A tryptophan, set in a helix among other hydrophobic residues, was the most distinctive feature of the binding site on this target, a site-specific integrase from Streptomyces (possibly just one of its domains). The binder was a 116-residue nanobody, numbered sequentially here rather than by an antibody scheme. However plausible, the structures and binding effects were all computed, never measured.

Target sequence: MLQGDAPERDLAAFVLPELGRLQDTGDQWAPYQLLDQDGVVVDPVRVFFAELQAEDKPASTVRSYGMDLLRWWRFLWALNIEWNRATRTDARDFIRWMQIANKPQRLH

Starting nanobody: EVQLVESGGGLVQAGGSLRLSCAASGSIAEVYAMGWYRQAPGKQRVVVASINADDDTDYSNSVKGRFTISRDNAKNTVYLQMNSLKPEDTAVYYCWLFDFNLRLYWGQGTQVTVSS

Here is the predicted structure of the unmutated complex.
């Protein structure tokens, strides 16, 4: 297949869907939770957040990783990839996408 | 199965330095984040440093400017350079690893003791 072989994704044009959210819980012991597209807590992320307790800024550490994982969740959903079946290529594409998306945007 | 093995702990005088290493072995998915917890006697385990796949780092305020986390992605290895050590840094230090299949792994820990 000339054009159907696993072509590189156009990461610069890739736009994530706005589903799911990172919810502030108001609980210092579990300050954030990641909700999927159905409003359900993503349990393996909840387990990870429980291990990210920082001494004097617990919420800021959890929030930073939470934003990355929300984007990862949206990336998987947009590509129809199950969260526990992502490949090394999928993860590396996402890392490249994050580097592109972190560039400042300017109005012209 | 994945195993995390820490090394580099020990006894050091205040003001001294140690370098911790943690290597992951086994079949592992692409790594998103690695880091270090510590647990002092009678206290809860807390994260002191972390690094993600973009080499973005995060530190607790108590170690900023003294500790430096780094990684070798090819070896799935994370390092913690600890300078200007203080007695309050005495703890068991644990490494952790979180992959892009949302699996979290922990090491067995290495003791760091800083004498006054």
């Amino acid at each position: 297949m000339l054009q159907g072989d696993a072509p590189e994704r156009d990461l610069a044009a890739f736009v994530l869907p706005e589903l799911g959210r990172l919810q502030d819980t108001g609980d210092q012991w579990a300050p954030y939770q990641l909700l999927d597209q159905d409003g359900v807590v993503v349990d393996p992320v909840r387990v990870f957040f429980a291990e990210l307790q920082a001494e004097d800024k617990p919420a800021s550490t959890v929030r930073s990783y939470g934003m990355d994982l929300l984007r990862w969740w949206r990336f998987l959903w947009a590509l129809n990839i199950e969260w526990n079946r992502a490949t090394r290529t999928d993860a590396r594409d996402f890392i490249r996408w994050m580097q592109i998306a972190n560039k400042p945007q300017r109005l012209h | 199965e994945v195993q995390l093995v820490e090394s580099g702990g020990g006894l050091v005088q205040a003001g001294g330095s140690l370098r911790l290493s943690c290597a992951a072995s086994g079949s592992i998915a692409e790594v998103y984040a690695m880091g270090w917890y510590r647990q002092a006697p009678g206290k809860q385990r807390v994260v002191v440093a972390s690094i993600n796949a973009d080499d973005d780092t995060d530190y607790s305020n108590s170690v900023k400017g003294r500790f430096t986390i780094s990684r070798d992605n090819a070896k799935n290895t994370v390092y913690l350079q600890m300078n200007s050590l203080k007695p309050e840094d005495t703890a068991v230090y644990y490494c952790w690893l979180f992959d892009f299949n949302l699996r979290l792994y922990w090491g067995q820990g290495t003791q760091v003791t800083v004498s006054s």

## Variant 1: positions 101 and 102

The substitutions p.Asn101Gln + p.Leu102Gln altered CDR3 of the starting design. Asn101 had hydrogen-bonded to the backbone of target Ala86, while Leu102 lay against target Pro44 and Trp83. With both installed, the nanobody was predicted to be a far inferior binder. No reliable binding arrangement emerged, so new contacts could not be assigned. A polar amide probably suited leucine's nonpolar surroundings poorly, though either change could have been responsible.

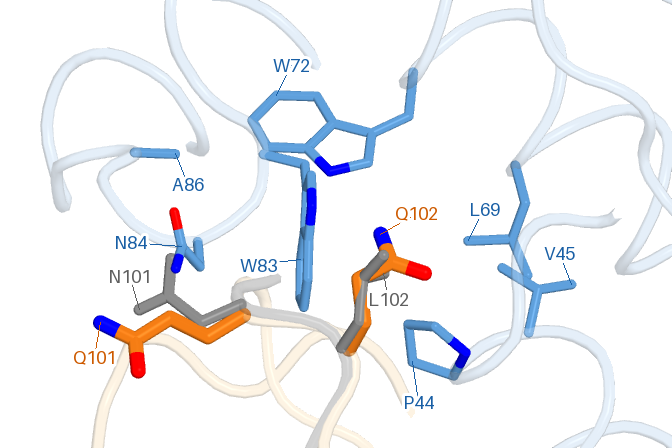
The p.Asn101Gln + p.Leu102Gln variant overlaid on the earlier pose near target Pro44, Trp83 and Ala86, with old side chains gray, new ones orange and target residues blue. Throughout, dashed lines are the polar contacts of just the one model drawn; the discussion ignores those that don't recur across predictions.

## Variant 2: positions 30 and 101

In p.Glu30Ile + p.Asn101Arg, Asn101 was replaced along with a CDR1 glutamate that had touched target Ala91 and formed a salt bridge with target Arg92. The variant showed much poorer predicted binding. Its position on the target was uncertain. Removing an acid and adding a base may have been unfavorable beside this arginine-bearing stretch of the target.

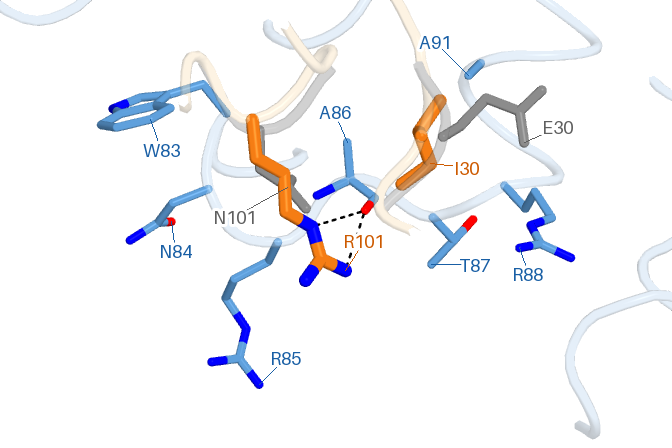
The p.Glu30Ile + p.Asn101Arg substitutions near target Ala86, Arg88 and Ala91.

## Variant 3: positions 58 and 98

The pair p.Asp58Gly + p.Phe98Val removed a CDR2 hydrogen bond to target Thr61 and a CDR3 ring resting on target Phe48 and Leu69. With these changes, affinity was expected to decrease sharply. The complex could not be modelled reliably. Glycine has no side chain to accept a hydrogen bond, and valine probably fell short of the surface the ring had covered.

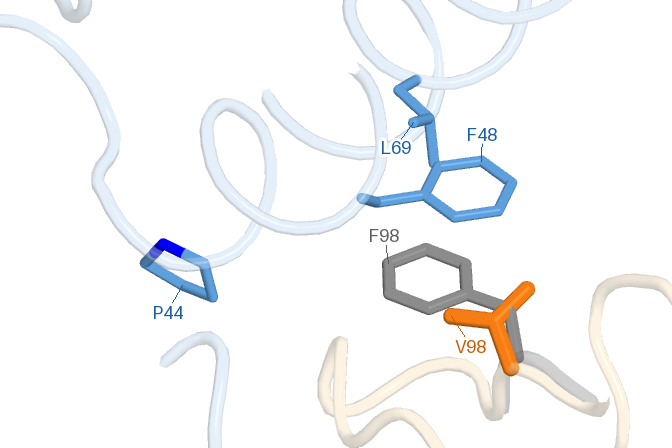
The p.Phe98Val substitution overlaid on the earlier pose beside target Phe48 and Leu69.

## Variant 4: positions 53 and 96

Before p.Ala53Val + p.Trp96Arg, Ala53 in CDR2 had touched target Ile95, and Trp96 in CDR3 had covered target Phe48 and Leu52. Introduced into the binder, the pair gave a severely compromised predicted affinity. No dependable pose was found. Putting a charge against hydrophobic residues seemed the likelier cause, although crowding by valine remained possible.

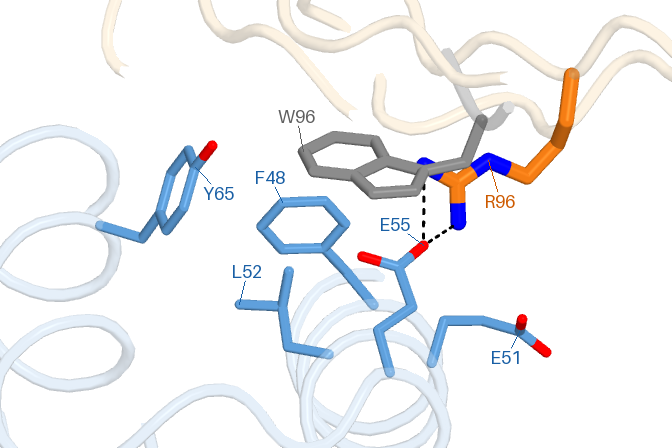
The p.Trp96Arg substitution near target Phe48, Glu51 and Leu52.

## Variant 5: positions 98 and 100

With p.Phe98Ile + p.Phe100His, both CDR3 phenylalanines changed. Phe98 had met target Phe48 and Leu69; Phe100 had nestled among target Trp72, Ala91, Phe94 and Ile95, its backbone hydrogen-bonded to Trp72. The result was a large loss of predicted affinity. The binding geometry was unresolved. Histidine kept a ring, but a smaller, more polar one that probably suited this hydrophobic hollow less well.

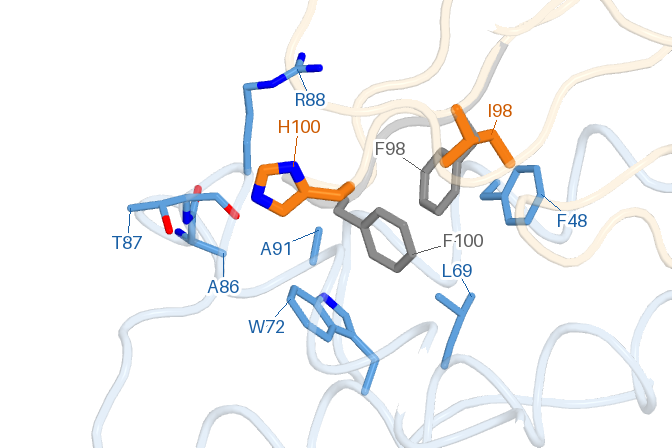
The p.Phe98Ile + p.Phe100His variant overlaid on the earlier pose near target Phe48, Leu69, Trp72 and Ala91.

## Variant 6: positions 32 and 98

The variant p.Tyr32Pro + p.Phe98Asn replaced Phe98 and its CDR1 neighbor at the interface, Tyr32, which had contacted target Tyr65, Asp68 and Leu69 and hydrogen-bonded to Asp68. So modified, the nanobody proved a far inferior binder in the prediction. It found no convincing placement. Target Leu69 presumably lost the cover of both rings, and proline may also have distorted the loop.

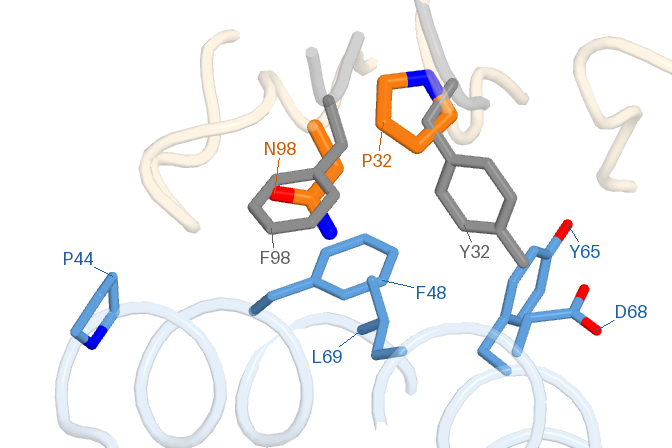
The p.Tyr32Pro + p.Phe98Asn variant overlaid on the earlier pose near target Phe48, Tyr65, Asp68 and Leu69.

## Variant 7: positions 33 and 102

The substitutions p.Ala33Ile + p.Leu102Trp enlarged Ala33, a CDR1 residue without a persistent target contact, and Leu102, which adjoined target Pro44 and Trp83. This variant showed much poorer modelled binding. Its contacts could not be established. Both replacements were hydrophobic, so excess bulk at one or both positions was a reasonable explanation.

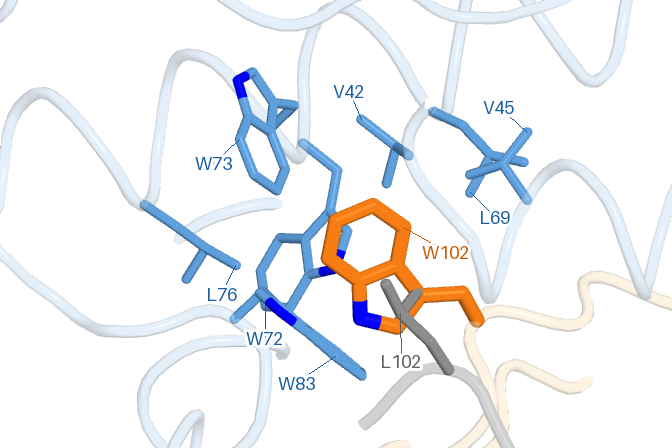
The p.Leu102Trp substitution among target Val45, Trp72, Trp73 and Trp83.

## Variant 8: positions 52 and 98

In p.Asn52Val + p.Phe98Leu, aliphatic residues replaced a CDR2 asparagine hydrogen-bonded to target Asp68 and the ring against target Phe48 and Leu69. Affinity was predicted to fall steeply. No trustworthy complex resulted. Valine's side chain cannot donate a hydrogen bond, and leucine, though hydrophobic, lacks the flat face that may have suited target Phe48.

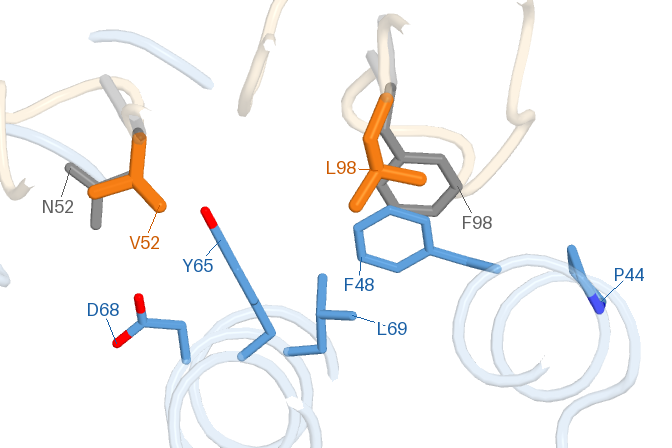
The p.Asn52Val + p.Phe98Leu variant overlaid on the earlier pose near target Phe48, Asp68 and Leu69.

## Variant 9: positions 30 and 102

The pair p.Glu30Asp + p.Leu102Thr shortened the acid paired with target Arg92 and the leucine beside target Pro44 and Trp83. Together they gave a greatly compromised computed affinity. The pose was uncertain. Aspartate retained the charge but may have lacked the reach, while threonine offered less nonpolar surface than leucine.

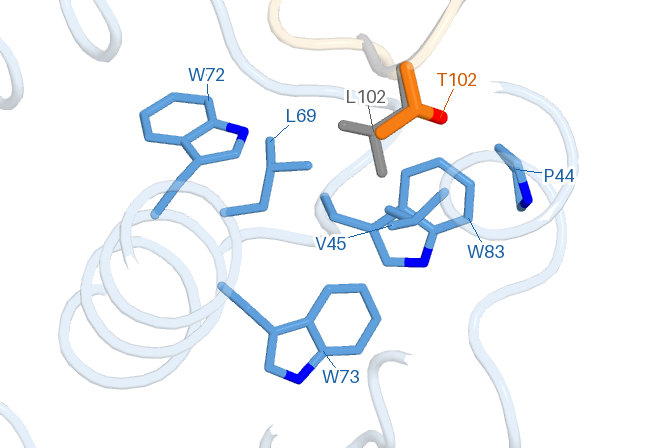
The p.Leu102Thr substitution near target Pro44, Val45 and Trp83.

## Variant 10: positions 33 and 98

With p.Ala33Tyr + p.Phe98Met, a ring was added at Ala33, which had no lasting target contact, and removed at Phe98, beside target Phe48 and Leu69. The prediction was a heavy loss of affinity. The nanobody could not be placed with confidence. Flexible methionine may have been a poor substitute for a rigid ring, or tyrosine too large for the alanine's place.

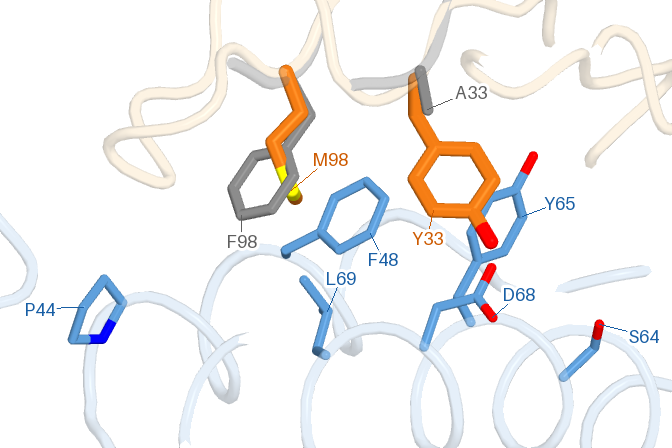
The p.Ala33Tyr + p.Phe98Met variant overlaid on the earlier pose near target Phe48, Tyr65 and Leu69.

## Variant 11: positions 32 and 52

The variant p.Tyr32Arg + p.Asn52Val replaced the tyrosine and asparagine that had hydrogen-bonded to target Asp68. With these installed, the nanobody was modelled as a much inferior binder. No well-defined interface formed. Arginine could in principle have paired with the aspartate, but probably could not reproduce the ring's packing against target Tyr65 and Leu69.

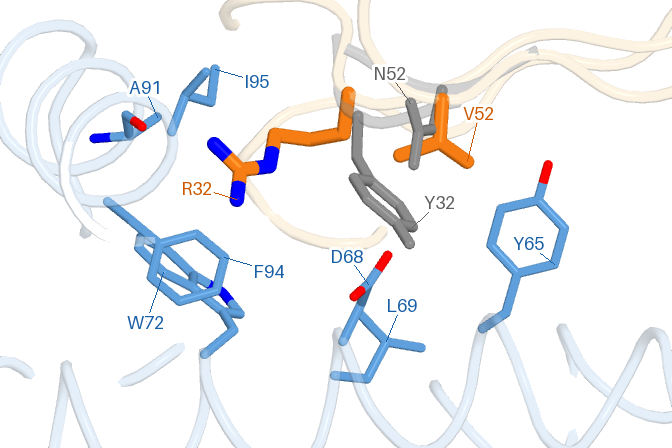
The p.Tyr32Arg + p.Asn52Val variant overlaid on the earlier pose near target Tyr65, Asp68 and Leu69.

## Variant 12: positions 98 and 100

In p.Phe98Trp + p.Phe100Met, the ring against target Phe48 and Leu69 grew, and the ring beside target Trp72 became a flexible chain. The variant showed far poorer predicted binding. Its orientation remained undetermined. Since both residues stayed hydrophobic, shape probably mattered at one position at least.

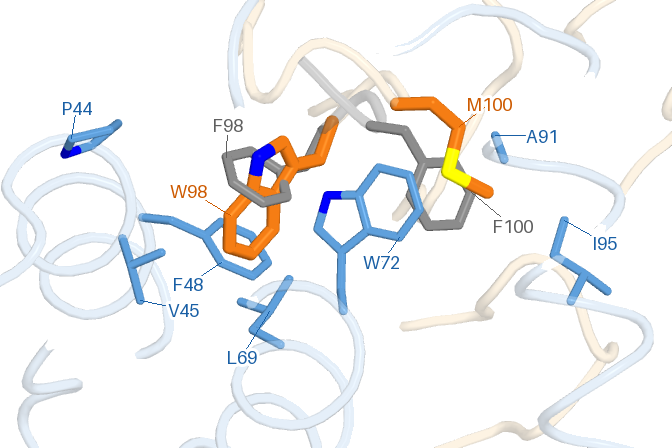
The p.Phe98Trp + p.Phe100Met variant overlaid on the earlier pose near target Phe48, Leu69, Trp72 and Ile95.

## Variant 13: positions 33 and 98

The substitutions p.Ala33Arg + p.Phe98Leu changed the alanine that lacked a stable target contact and the phenylalanine facing target Phe48 and Leu69. Affinity was expected to drop considerably. No credible pose was obtained. Leucine may have covered those residues inadequately, but a long, charged side chain at binder position 33 was an equally plausible cause.

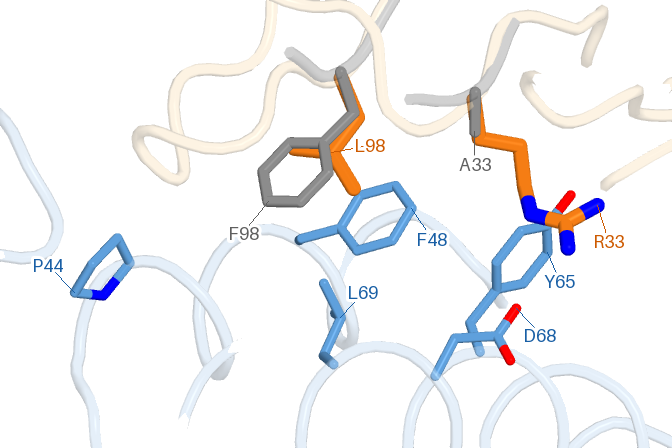
The p.Ala33Arg + p.Phe98Leu variant overlaid on the earlier pose near target Phe48, Tyr65, Asp68 and Leu69.

## Variant 14: positions 29 and 32

The CDR1 pair p.Ala29Val + p.Tyr32Phe enlarged Ala29, which had no regular target contact, and removed the hydroxyl of Tyr32, hydrogen-bonded to target Asp68. Introduced into the binder, they gave an improved predicted affinity, and this variant replaced the starting sequence as the best design so far.

Val29 now touched target Thr87. Phe32 kept the contacts with target Tyr65, Asp68 and Leu69 and also reached target Phe48, while binder Asn101 gained a hydrogen bond to the backbone of target Asn84. The added packing apparently outweighed the lost bond to Asp68, though neither substitution could be credited alone.

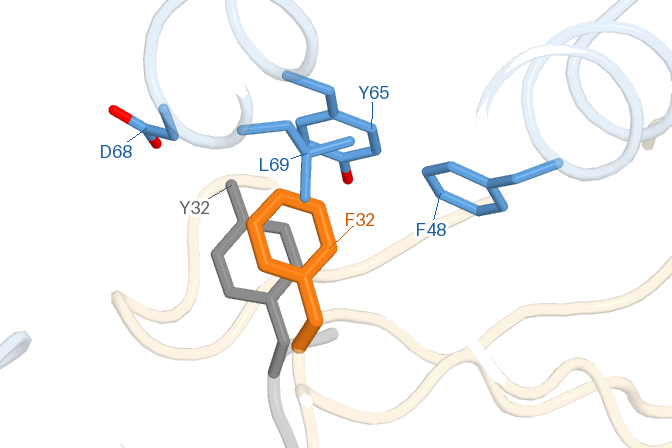
The p.Tyr32Phe substitution beside target Phe48, Tyr65, Asp68 and Leu69.

## Variant 15: positions 32 and 98

Made in the design carrying Val29 and Phe32, p.Phe32Val + p.Phe98Leu replaced rings that both touched target Phe48 and Leu69. A large loss of affinity was predicted. The complex was poorly defined. The smaller aliphatic side chains probably left this shared hydrophobic patch incompletely covered.

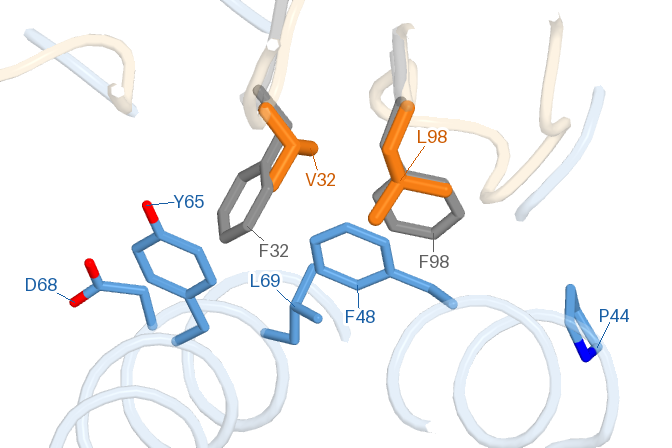
The p.Phe32Val + p.Phe98Leu variant overlaid on the earlier pose near target Phe48, Tyr65 and Leu69.

## Variant 16: positions 32 and 103

The variant p.Phe32Tyr + p.Arg103Ile restored the hydroxyl to the ring against target Phe48, Tyr65, Asp68 and Leu69, and replaced a CDR3 arginine that only grazed target Asn84. With both installed, the nanobody was predicted to be an inferior binder to the best design so far.

Tyr32 regained its hydrogen bond to target Asp68 but no longer reached target Phe48. Binder Ala33 lost a contact it had acquired with target Tyr65, and Ile103 made no lasting contact. This suggested that close packing was worth more here than the hydrogen bond, although the loss of arginine could have contributed.

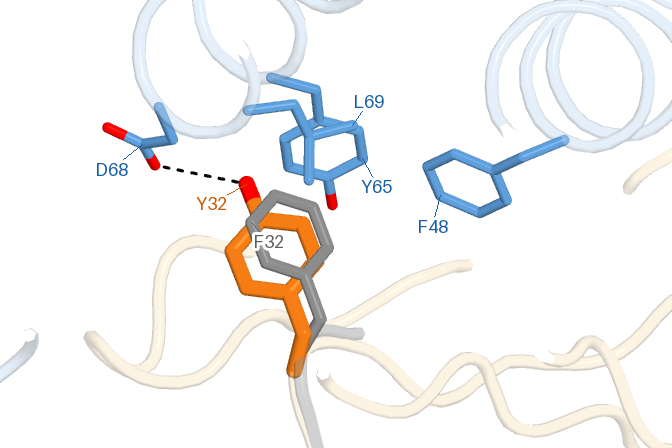
The p.Phe32Tyr substitution beside target Phe48, Tyr65, Asp68 and Leu69.

## Variant 17: positions 98 and 103

In p.Phe98Ile + p.Arg103Gly, the ring spanning target Phe48 and Leu69 was replaced, as was the arginine brushing target Asn84. The variant showed much poorer computed binding.

Ile98 still touched target Phe48 but missed Leu69. Gly103 had no persistent contact, and binder Asn101 lost its hydrogen bond to the backbone of target Asn84. Isoleucine appeared too short to bridge the patch, and glycine may have loosened CDR3.

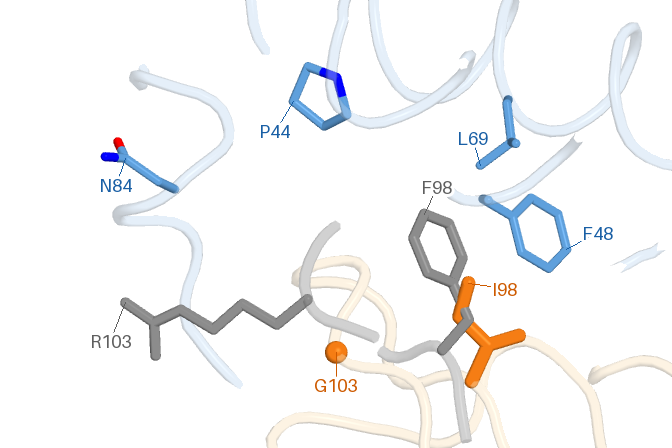
The p.Phe98Ile + p.Arg103Gly substitutions near target Phe48, Leu69 and Asn84.

## Variant 18: positions 30 and 32

The pair p.Glu30Arg + p.Phe32Gln reversed the charge paired with target Arg92 and put an amide in place of the ring against target Phe48, Tyr65, Asp68 and Leu69. Affinity was expected to decrease greatly. No reliable arrangement was found. Repulsion between arginines and lost hydrophobic packing were both plausible causes.

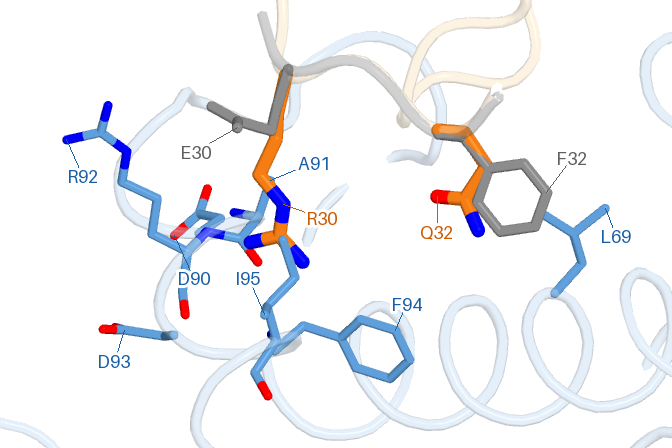
The p.Glu30Arg + p.Phe32Gln variant overlaid on the earlier pose near target Leu69, Ala91 and Arg92.

## Variant 19: positions 54 and 101

Before p.Asp54Leu + p.Asn101Gly, Asp54 in CDR2 had sat near the like-charged target Asp68. Asn101 had lain against target Asn84 and Ala86, hydrogen-bonded to their backbones. Introduced together, the substitutions gave an improved predicted affinity and were retained.

Leu54 rested against target Met98 and Gln99, Gly101 only skimmed target Trp83, and binder Glu30 gained a salt bridge with target Arg88. Exchanging a repulsive charge for nonpolar packing was a likely benefit, although it was not tested alone. The asparagine's hydrogen bonds were dispensable in this setting, so the earlier glutamine and arginine variants may have suffered from their bulk or their accompanying substitutions.

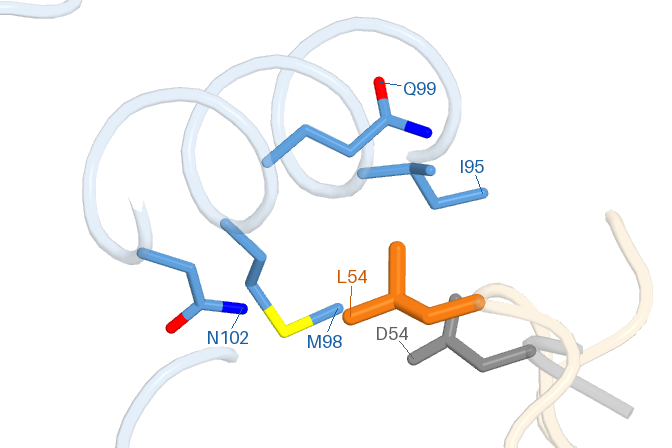
The p.Asp54Leu substitution near target Ile95, Met98, Gln99 and Asn102.

## The final design and the site's preferences

Variant 19 was the best design overall, carrying p.Ala29Val + p.Tyr32Phe + p.Asp54Leu + p.Asn101Gly. Its predicted binding was far better than that of the starting nanobody, and its interface was modelled with confidence.

Final nanobody: EVQLVESGGGLVQAGGSLRLSCAASGSIVEVFAMGWYRQAPGKQRVVVASINALDDTDYSNSVKGRFTISRDNAKNTVYLQMNSLKPEDTAVYYCWLFDFGLRLYWGQGTQVTVSS

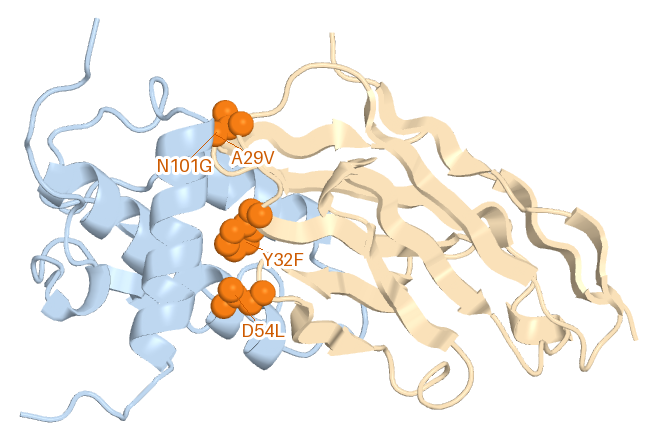
The whole final complex, with the target pale blue, the binder pale orange and side chains differing from the start shown as orange spheres.

Because substitutions always came in pairs, the preferences of individual positions remained inferences. The predictions favored an aromatic core in the binder: Phe32 and Phe98 against target Phe48 and Leu69, Trp96 over target Phe48 and Leu52, and Phe100 among target Trp72, Ala91, Phe94 and Ile95. Every variant that replaced Phe98 fared far worse, whether the new residue was smaller, larger or polar.

Around that core, the predictions favored nonpolar side chains of moderate size: Leu102 by target Pro44, Val45 and Trp83, Leu54 by target Met98 and Gln99, and Val29 by target Thr87. Small residues suited binder positions 33 and 53, and glycine was accommodated at 101. The favored design also kept Glu30 opposite target Arg88, Asp58 beside target Lys57 and Thr61, and Ser50 hydrogen-bonded to target Tyr65.

The predictions argued against shrinking the core rings or making them polar, adding bulk at binder positions 33 or 102, and placing like charges near target Asp68 or Arg92. At binder position 32, they appeared to favor fuller packing over a hydrogen bond to target Asp68.